# Side-chain substitutions in a minibinder against a CheW-like protein

The surface covered by this 66-residue minibinder combines loops, largely nonpolar strand residues and a stretch of helix. It belongs to a CheW-like domain-containing protein from an unclassified Clostridium, and the sequence shown may be a single domain of that protein. Nothing here rests on binding measurements: every structure and outcome is a prediction.

Target sequence: MNREKEGCRMEIETARELLCFSSDGAYYAVDFLDIVEICIHIRLQFVPRQPEHFCGVFYYKGMIVPVVRLGGRREEMPDGNATVLVVKGKPDLFGILLPGSPWMESVEEKHLAKDHSGAVIPERWAAKGIYWKHDRMICLLDIDRSKEMLSADVRI

Starting binder: MNKEKTYVRKDENGELLFRLVKLDENGEIIDDITLTLEELVSVYTIFNSIETLEEVLSEAEIEEEQ

A model of the two together, with the target as the first chain:
Amino acid sequence: MNREKEGCRMEIETARELLCFSSDGAYYAVDFLDIVEICIHIRLQFVPRQPEHFCGVFYYKGMIVPVVRLGGRREEMPDGNATVLVVKGKPDLFGILLPGSPWMESVEEKHLAKDHSGAVIPERWAAKGIYWKHDRMICLLDIDRSKEMLSADVRI
Amino acid sequence: MNKEKTYVRKDENGELLFRLVKLDENGEIIDDITLTLEELVSVYTIFNSIETLEEVLSEAEIEEEQ
């Protein structure tokens, strides 16, 4: 018995703007609504006794912003030339060190595949799901949950 | 590794300023940042534990004129 459904209930088509980047051969995105600003030519300053994923800090509009990397083994940072994605990580801001040139994609929110078991999600990061765009699997990061996970690696 | 030190001083208003320094192998300062107490707490509590902050505070040395 086959029932074919034509037409679907399309009450609202909500576009989602993504800032995308590649890291270690995989594709990731951050929802533009989670982004405060992309800061370029940033000189990160060292702060001692930080977790391994911590890259440093910088001042953003009078506030000190800690910056983390997506992967744990990035050691190649240009002097005074970091690109930092400042995001809303409740209740505080934090930065994500972008490893390369980002680009924008527009997707439909409804096309988010919430089962992300096949995605490569970096250690200490969480995903909201996957978008497929231009034959690329793009993992949408969950900024709030990732902030919690990044914090959970800090112990006595 | 002895690549870092923390110094504390008071500014002209009596508020604490913490100078975090990075040292090279010869003990020369190669980088530093000065943070207020509020900034120090913020940096060490977002991705760190209160215990790490307490260690940094307990090891801070009064900064003297050189």

In the starting model, the binder's strands lie against target Q45, F46, P48 and I64. Its first helix spans a mostly hydrophobic area that includes target V47, V57, Y59, P66 and F94, and its second helix brings glutamates to target R49.

All substitutions are in the binder. Each candidate is made from, and compared with, the template, meaning the best design so far.

1. What does E55Y, in the second helix, do to predicted binding? Result: The candidate is expected to bind about as well as the template, which is kept. Binder E55 forms a salt bridge with target R49, whereas the tyrosine hydrogen-bonds to that arginine and lies against it. Binder E59 also loses its salt bridge to R49. The new contacts may roughly make up for the lost charge pairing.

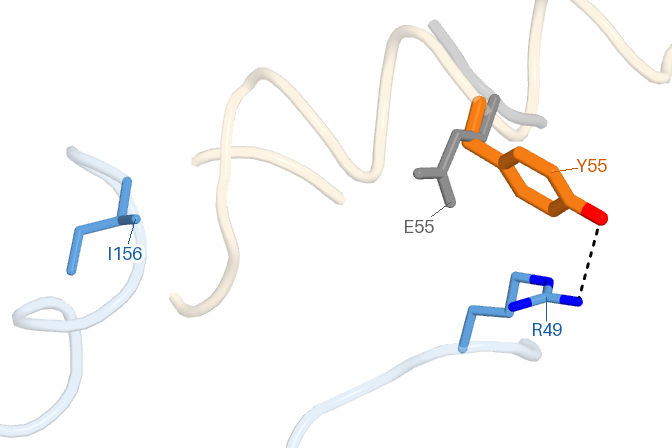
Binder E55Y near target R49 and I156, with the old side chain in gray, the new one in orange and target residues in blue. Only one of the repeated predictions is pictured each time, with dashes for its possible hydrogen bonds; only those that persist from model to model count as bonds in the text.

2. How does I46F, in the first helix, compare with the template? Result: It is a better predicted binder and becomes the template. The isoleucine touches target P66 and D92. The phenylalanine keeps P66 and the backbone hydrogen bond to target S151, but exchanges D92 for F94 and K147. Next door, binder F47 shifts from target P66 and L150 toward Q50 and P51. The larger ring probably fills this mostly nonpolar site more fully.

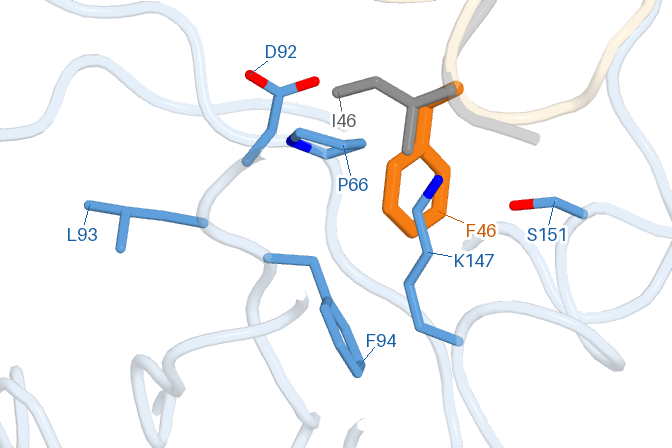
Binder I46F among target P66, D92, F94, K147 and S151.

3. What follows from pairing K22Y in the second strand with I33E in the third? Result: This candidate is expected to be a far weaker binder, and is dropped. The new side chains keep the old partners, target F46 for position 22 and target Q45 for position 33, but binder D32 loses its backbone hydrogen bond to Q45. A charge replacing the isoleucine may unsettle the strand, although the two effects cannot be separated.

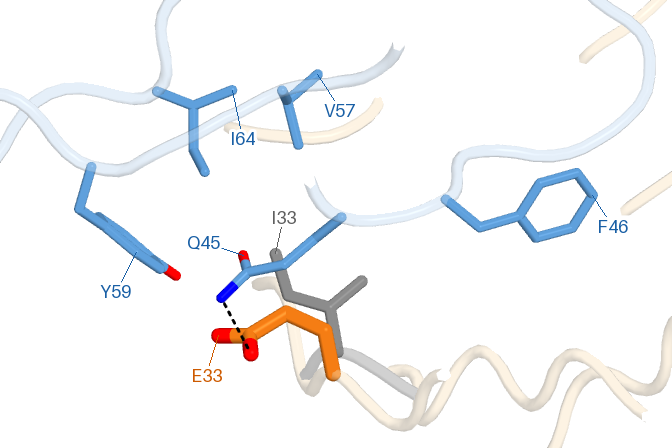
Binder I33E near target Q45, F46, V57, Y59 and I64.

4. How do L20N in the second strand and V56T in the second helix fare together? Result: They give a poorer predicted binder, so the template stays. Binder L20 touches target V47 and P48, while asparagine reaches only P48. Binder V56 rests against target P48 and R49, while threonine just hydrogen-bonds to R49. Both substitutions put polar groups beside the proline, and the reduced nonpolar contact may explain the decline.

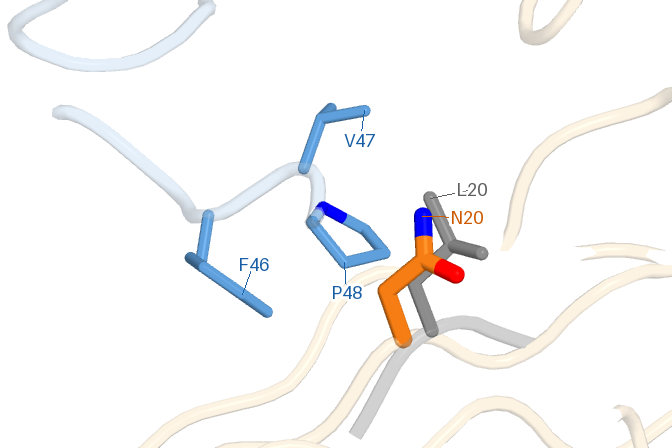
Binder L20N beside target F46, V47 and P48.

5. Does E39W, in the first helix, alter the prediction? Result: Expected binding is essentially unchanged, and the template stands. Binder E39 lies against target Y59 and I64 and hydrogen-bonds to Y59. Tryptophan gives up the bond but touches both residues, so its broad ring may compensate.

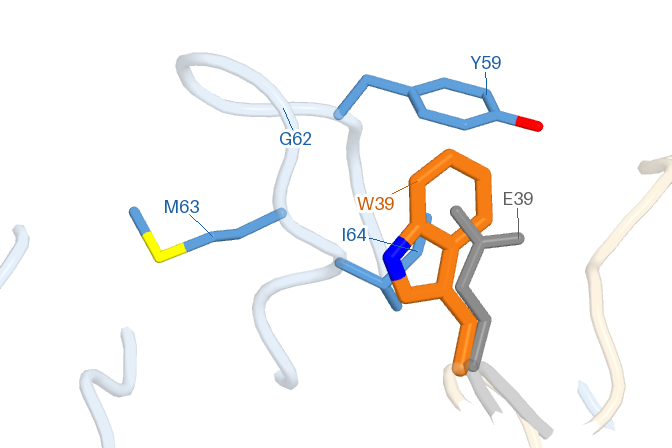
Binder E39W beside target Y59, G62, M63 and I64.

6. What happens when strand substitution L20M joins helix substitution E39V? Result: A much poorer predicted binder emerges and is set aside. Methionine keeps target P48 but loses V47, and valine keeps target I64 but loses Y59 altogether. Farther off, the salt bridge from binder E55 to target R49 disappears, as does the hydrogen bond from binder N48 to the target S151 backbone. Either substitution could contribute.

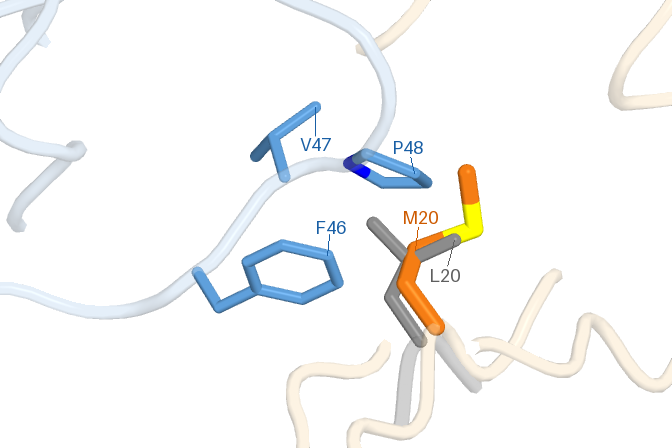
Binder L20M beside target F46, V47 and P48.

7. What is the effect of L20F alone? Result: Predicted binding stays about level, and the leucine is retained. The phenylalanine still meets target P48 and trades V47 for target F46. Polar links from binder E4 to target R49 and from binder N48 to target S151 are lost. The ring seems to offer an alternative nonpolar fit without a net gain.

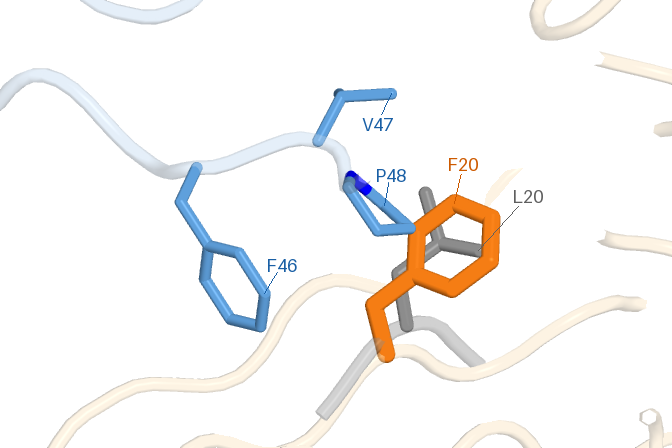
Binder L20F beside target F46, V47 and P48.

8. Where do F47I in the first helix and E59D in the second leave the design? Result: It is expected to be a much weaker binder, and neither is adopted. Binder F47 touches target Q50, P51, F54 and V68, but isoleucine reaches only P51 and F54. The aspartate preserves the salt bridge from position 59 to target R49. Loss of the ring is therefore the likelier cause, though it is not tested alone.

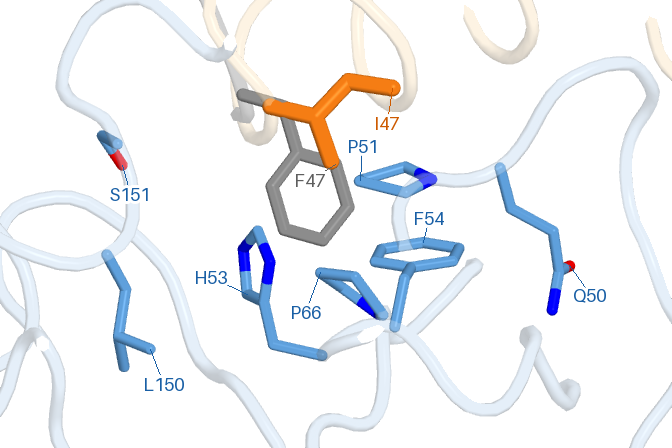
Binder F47I among target Q50, P51, H53, F54 and P66.

9. How does the binder respond to I33K in the third strand plus N48M in the loop between its helices? Result: The candidate is a far poorer predicted binder and is discarded. In the template, binder I33 leans on target Q45 and binder N48 hydrogen-bonds to the target S151 backbone. The candidate cannot be placed reliably on the target, so there are no new contacts to explain the result. Methionine lacks asparagine's amide and lysine adds a charge, and either might matter.

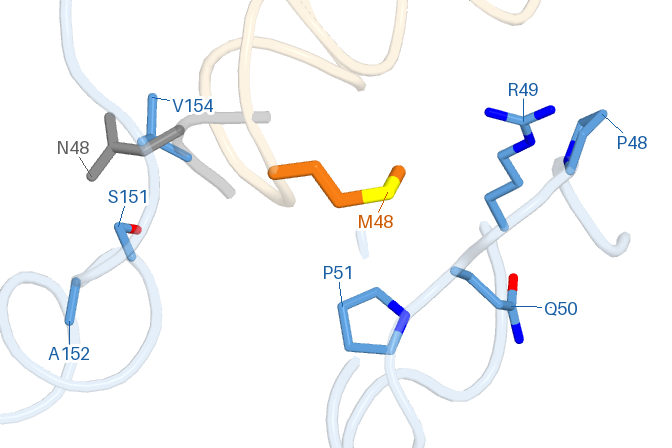
Binder N48M near target Q50, P51, S151 and V154.

10. What comes of L23W in the second strand together with D31S in the third? Result: The pair is expected to make a stronger binder, and both enter the template. Position 23 has no consistent target contact with either side chain. Binder D31 forms a salt bridge with target R43, touches target F46 and hydrogen-bonds to its backbone. Serine keeps the F46 contacts and swaps the salt bridge for a hydrogen bond to target Q45, while binder I33 gains contact with target Y59. The small hydroxyl side chain may let the strand settle closer, but the tryptophan could help indirectly.

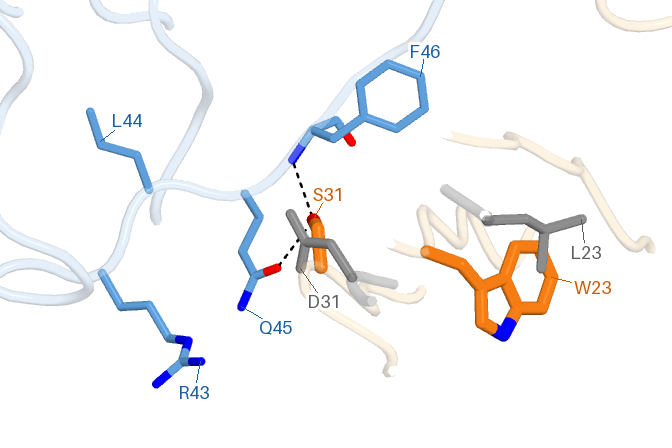
Binder D31S and L23W, shown with target R43, L44, Q45 and F46.

11. What do E4S in the first strand and V56T in the second helix do as a pair? Result: Expected binding is much the same, so neither is kept. Serine touches target F46, as the glutamate does. Threonine again replaces the valine's contacts with target P48 and R49 by a hydrogen bond to R49, and binder T52 and E55 make further contacts with that arginine. The tolerance here hints that L20N is the costlier part of candidate 4.

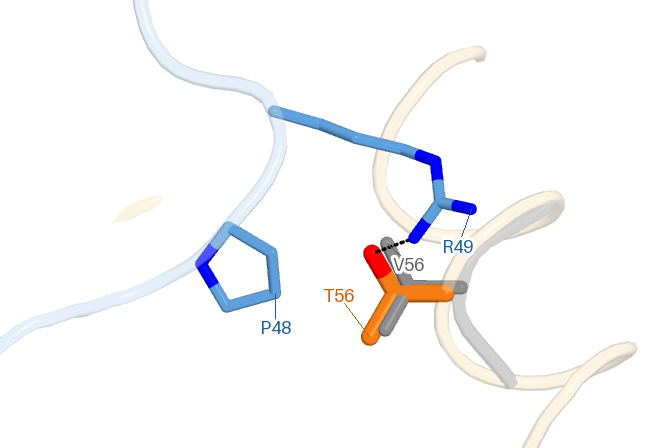
Binder V56T beside target P48 and R49.

12. How does S31V, in the third strand, change the prediction? Result: This is a poorer predicted binder, and the serine stays. Valine touches target F46 and P48 but has no hydroxyl, and the hydrogen bonds to target Q45 and the F46 backbone vanish. Binder E4 and K22 also lose contact with target F46. Position 31 appears to need hydrogen bonding more than added nonpolar surface.

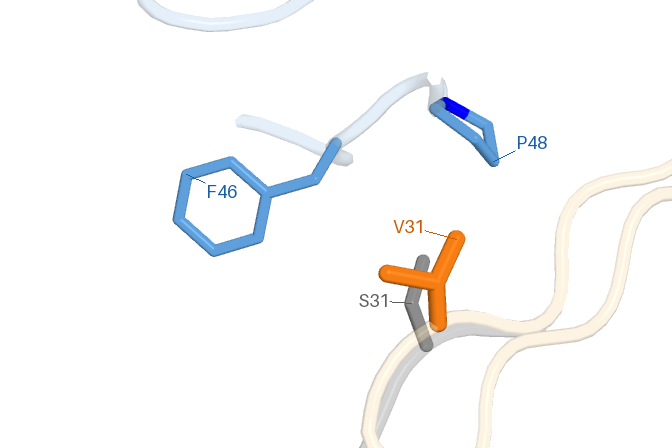
Binder S31V near target F46 and P48, with the old binder superimposed on the new pose.

13. What does E39V do on its own? Result: The candidate is expected to be a weaker binder and is not carried forward. Valine keeps target I64 but loses both the contact and the hydrogen bond with target Y59, and binder V43 slips off target V47. Since tryptophan is tolerated without that bond, reaching Y59 seems to be what counts. This substitution probably explains part of the decline in candidate 6.

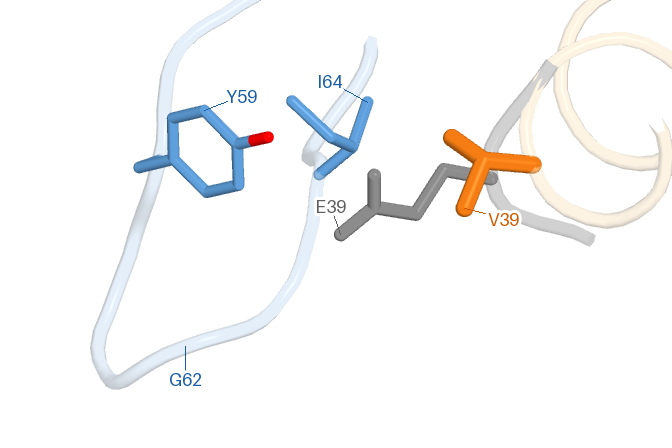
Binder E39V beside target Y59, G62 and I64.

14. How do L35F in the third strand and L40Y in the first helix work out? Result: Together they yield a much poorer predicted binder, leaving the template in place. Binder L35 touches target I64, and phenylalanine adds target V47 and V57. Binder L40 only grazes target V47, and tyrosine grazes V47 and P48. These added contacts do not explain the decline, though the bulky rings might crowd the interface or the binder's own core.

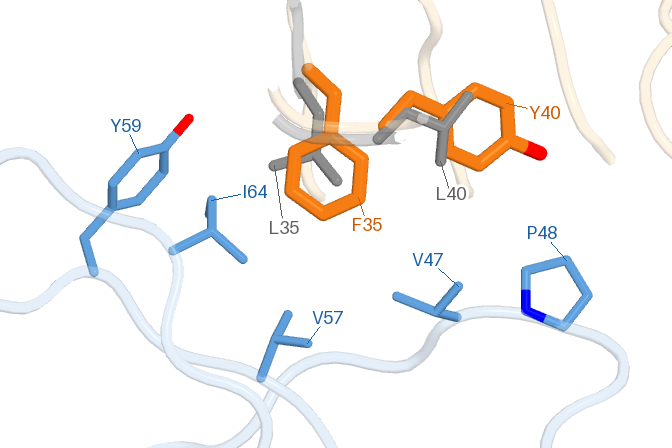
Binder L35F and L40Y near target V47, P48, V57, Y59 and I64.

15. What is predicted for L20Y, in the second strand? Result: A weaker binder is expected, so L20 remains. Tyrosine keeps the leucine's contacts with target V47 and P48 and adds target F46. However, binder E4 loses target F46, binder I33 loses target Y59 and binder V43 loses target V47. Phenylalanine is tolerated on an earlier template, so the hydroxyl may be harder to accommodate than the ring.

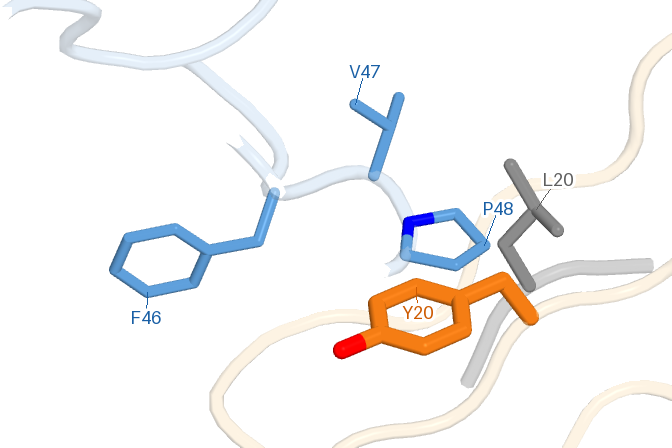
Binder L20Y beside target F46, V47 and P48.

16. Does E4D, in the first strand, make a difference? Result: It gives a poorer predicted binder and is left out. Aspartate touches target F46 just as glutamate does, so the local contacts offer no explanation, and serine's tolerance argues against length alone. Elsewhere, binder Y44, F47 and V56 lose contact with target Q50, V68 and R49 respectively, which may reflect a shift in the binder's position.

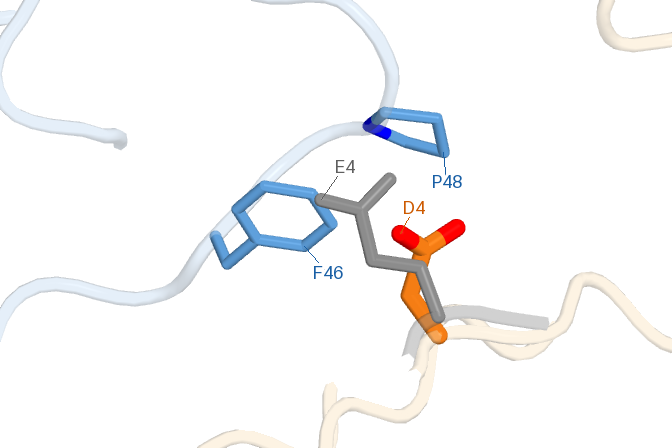
Binder E4D near target F46 and P48.

17. What happens when K22L, in the second strand, accompanies V56T? Result: Predicted binding hardly moves, and the template is unchanged. Leucine takes over the lysine's contact with target F46. Threonine once more gives up target P48 and hydrogen-bonds to R49, with binder T52 and E55 adding contacts to the arginine that may offset the loss.

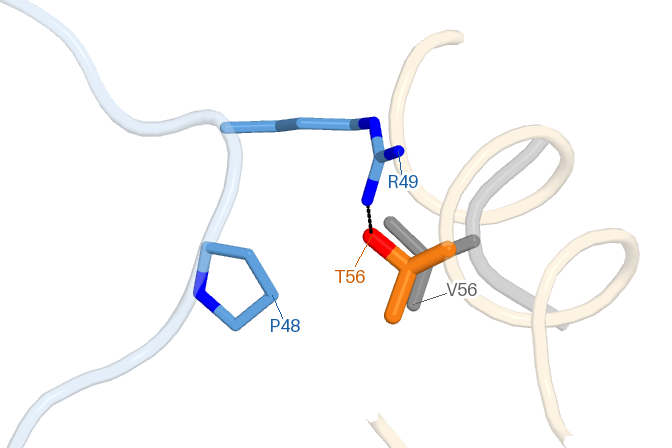
Binder V56T next to target P48 and R49.

18. How does K22Q fare alone? Result: This candidate and the template are expected to bind about equally, and the lysine is kept. Glutamine lies against target F46 as lysine does. With leucine also tolerated, a positive charge seems unnecessary here.

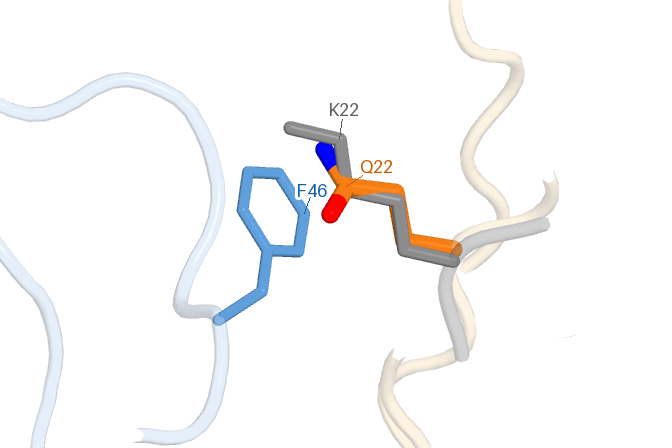
Binder K22Q beside target F46.

The best design overall is candidate 10, which carries I46F, L23W and D31S. It is expected to be a far stronger binder than the starting design, and its interface is modelled with confidence.

Final binder: MNKEKTYVRKDENGELLFRLVKWDENGEIISDITLTLEELVSVYTFFNSIETLEEVLSEAEIEEEQ

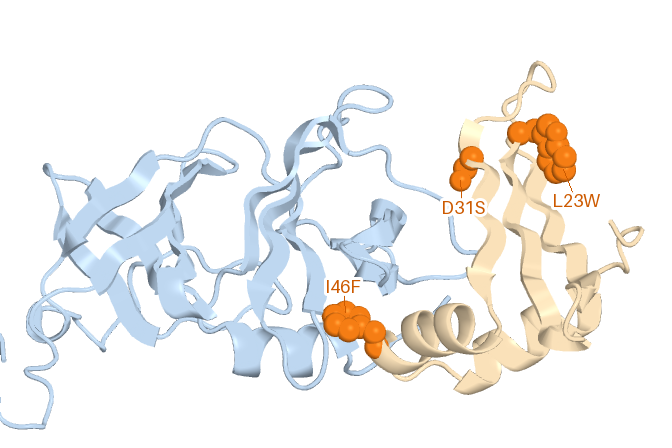
The whole final complex, with the target in pale blue, the binder in pale orange and side chains that differ from the start as orange spheres.

For this target, the predictions favor aromatic side chains at the end of the binder's first helix. Binder F46 meets target P66, F94 and K147, and binder F47 meets target Q50, P51, F54 and V68, although the evidence for F47 comes from a paired substitution. Binder V43 and Y44 cover target V47 and its surroundings, but are not varied. Position 39 does best with a side chain that reaches target Y59, such as glutamate or tryptophan.

Along the strands, the predictions favor a hydrogen-bonding residue at binder position 31, facing target Q45 and F46, and leucine or phenylalanine at position 20, against target P48. The second helix engages target R49 through salt bridges or hydrogen bonds. Binder positions 22, 55 and 56 allow some variation without a predicted gain.

The single substitutions to avoid, by these predictions, are S31V, E39V, L20Y and E4D. Paired substitutions also counsel caution over a charge at binder position 33, asparagine or methionine at 20, a smaller side chain at 47, and aromatic rings at both 35 and 40.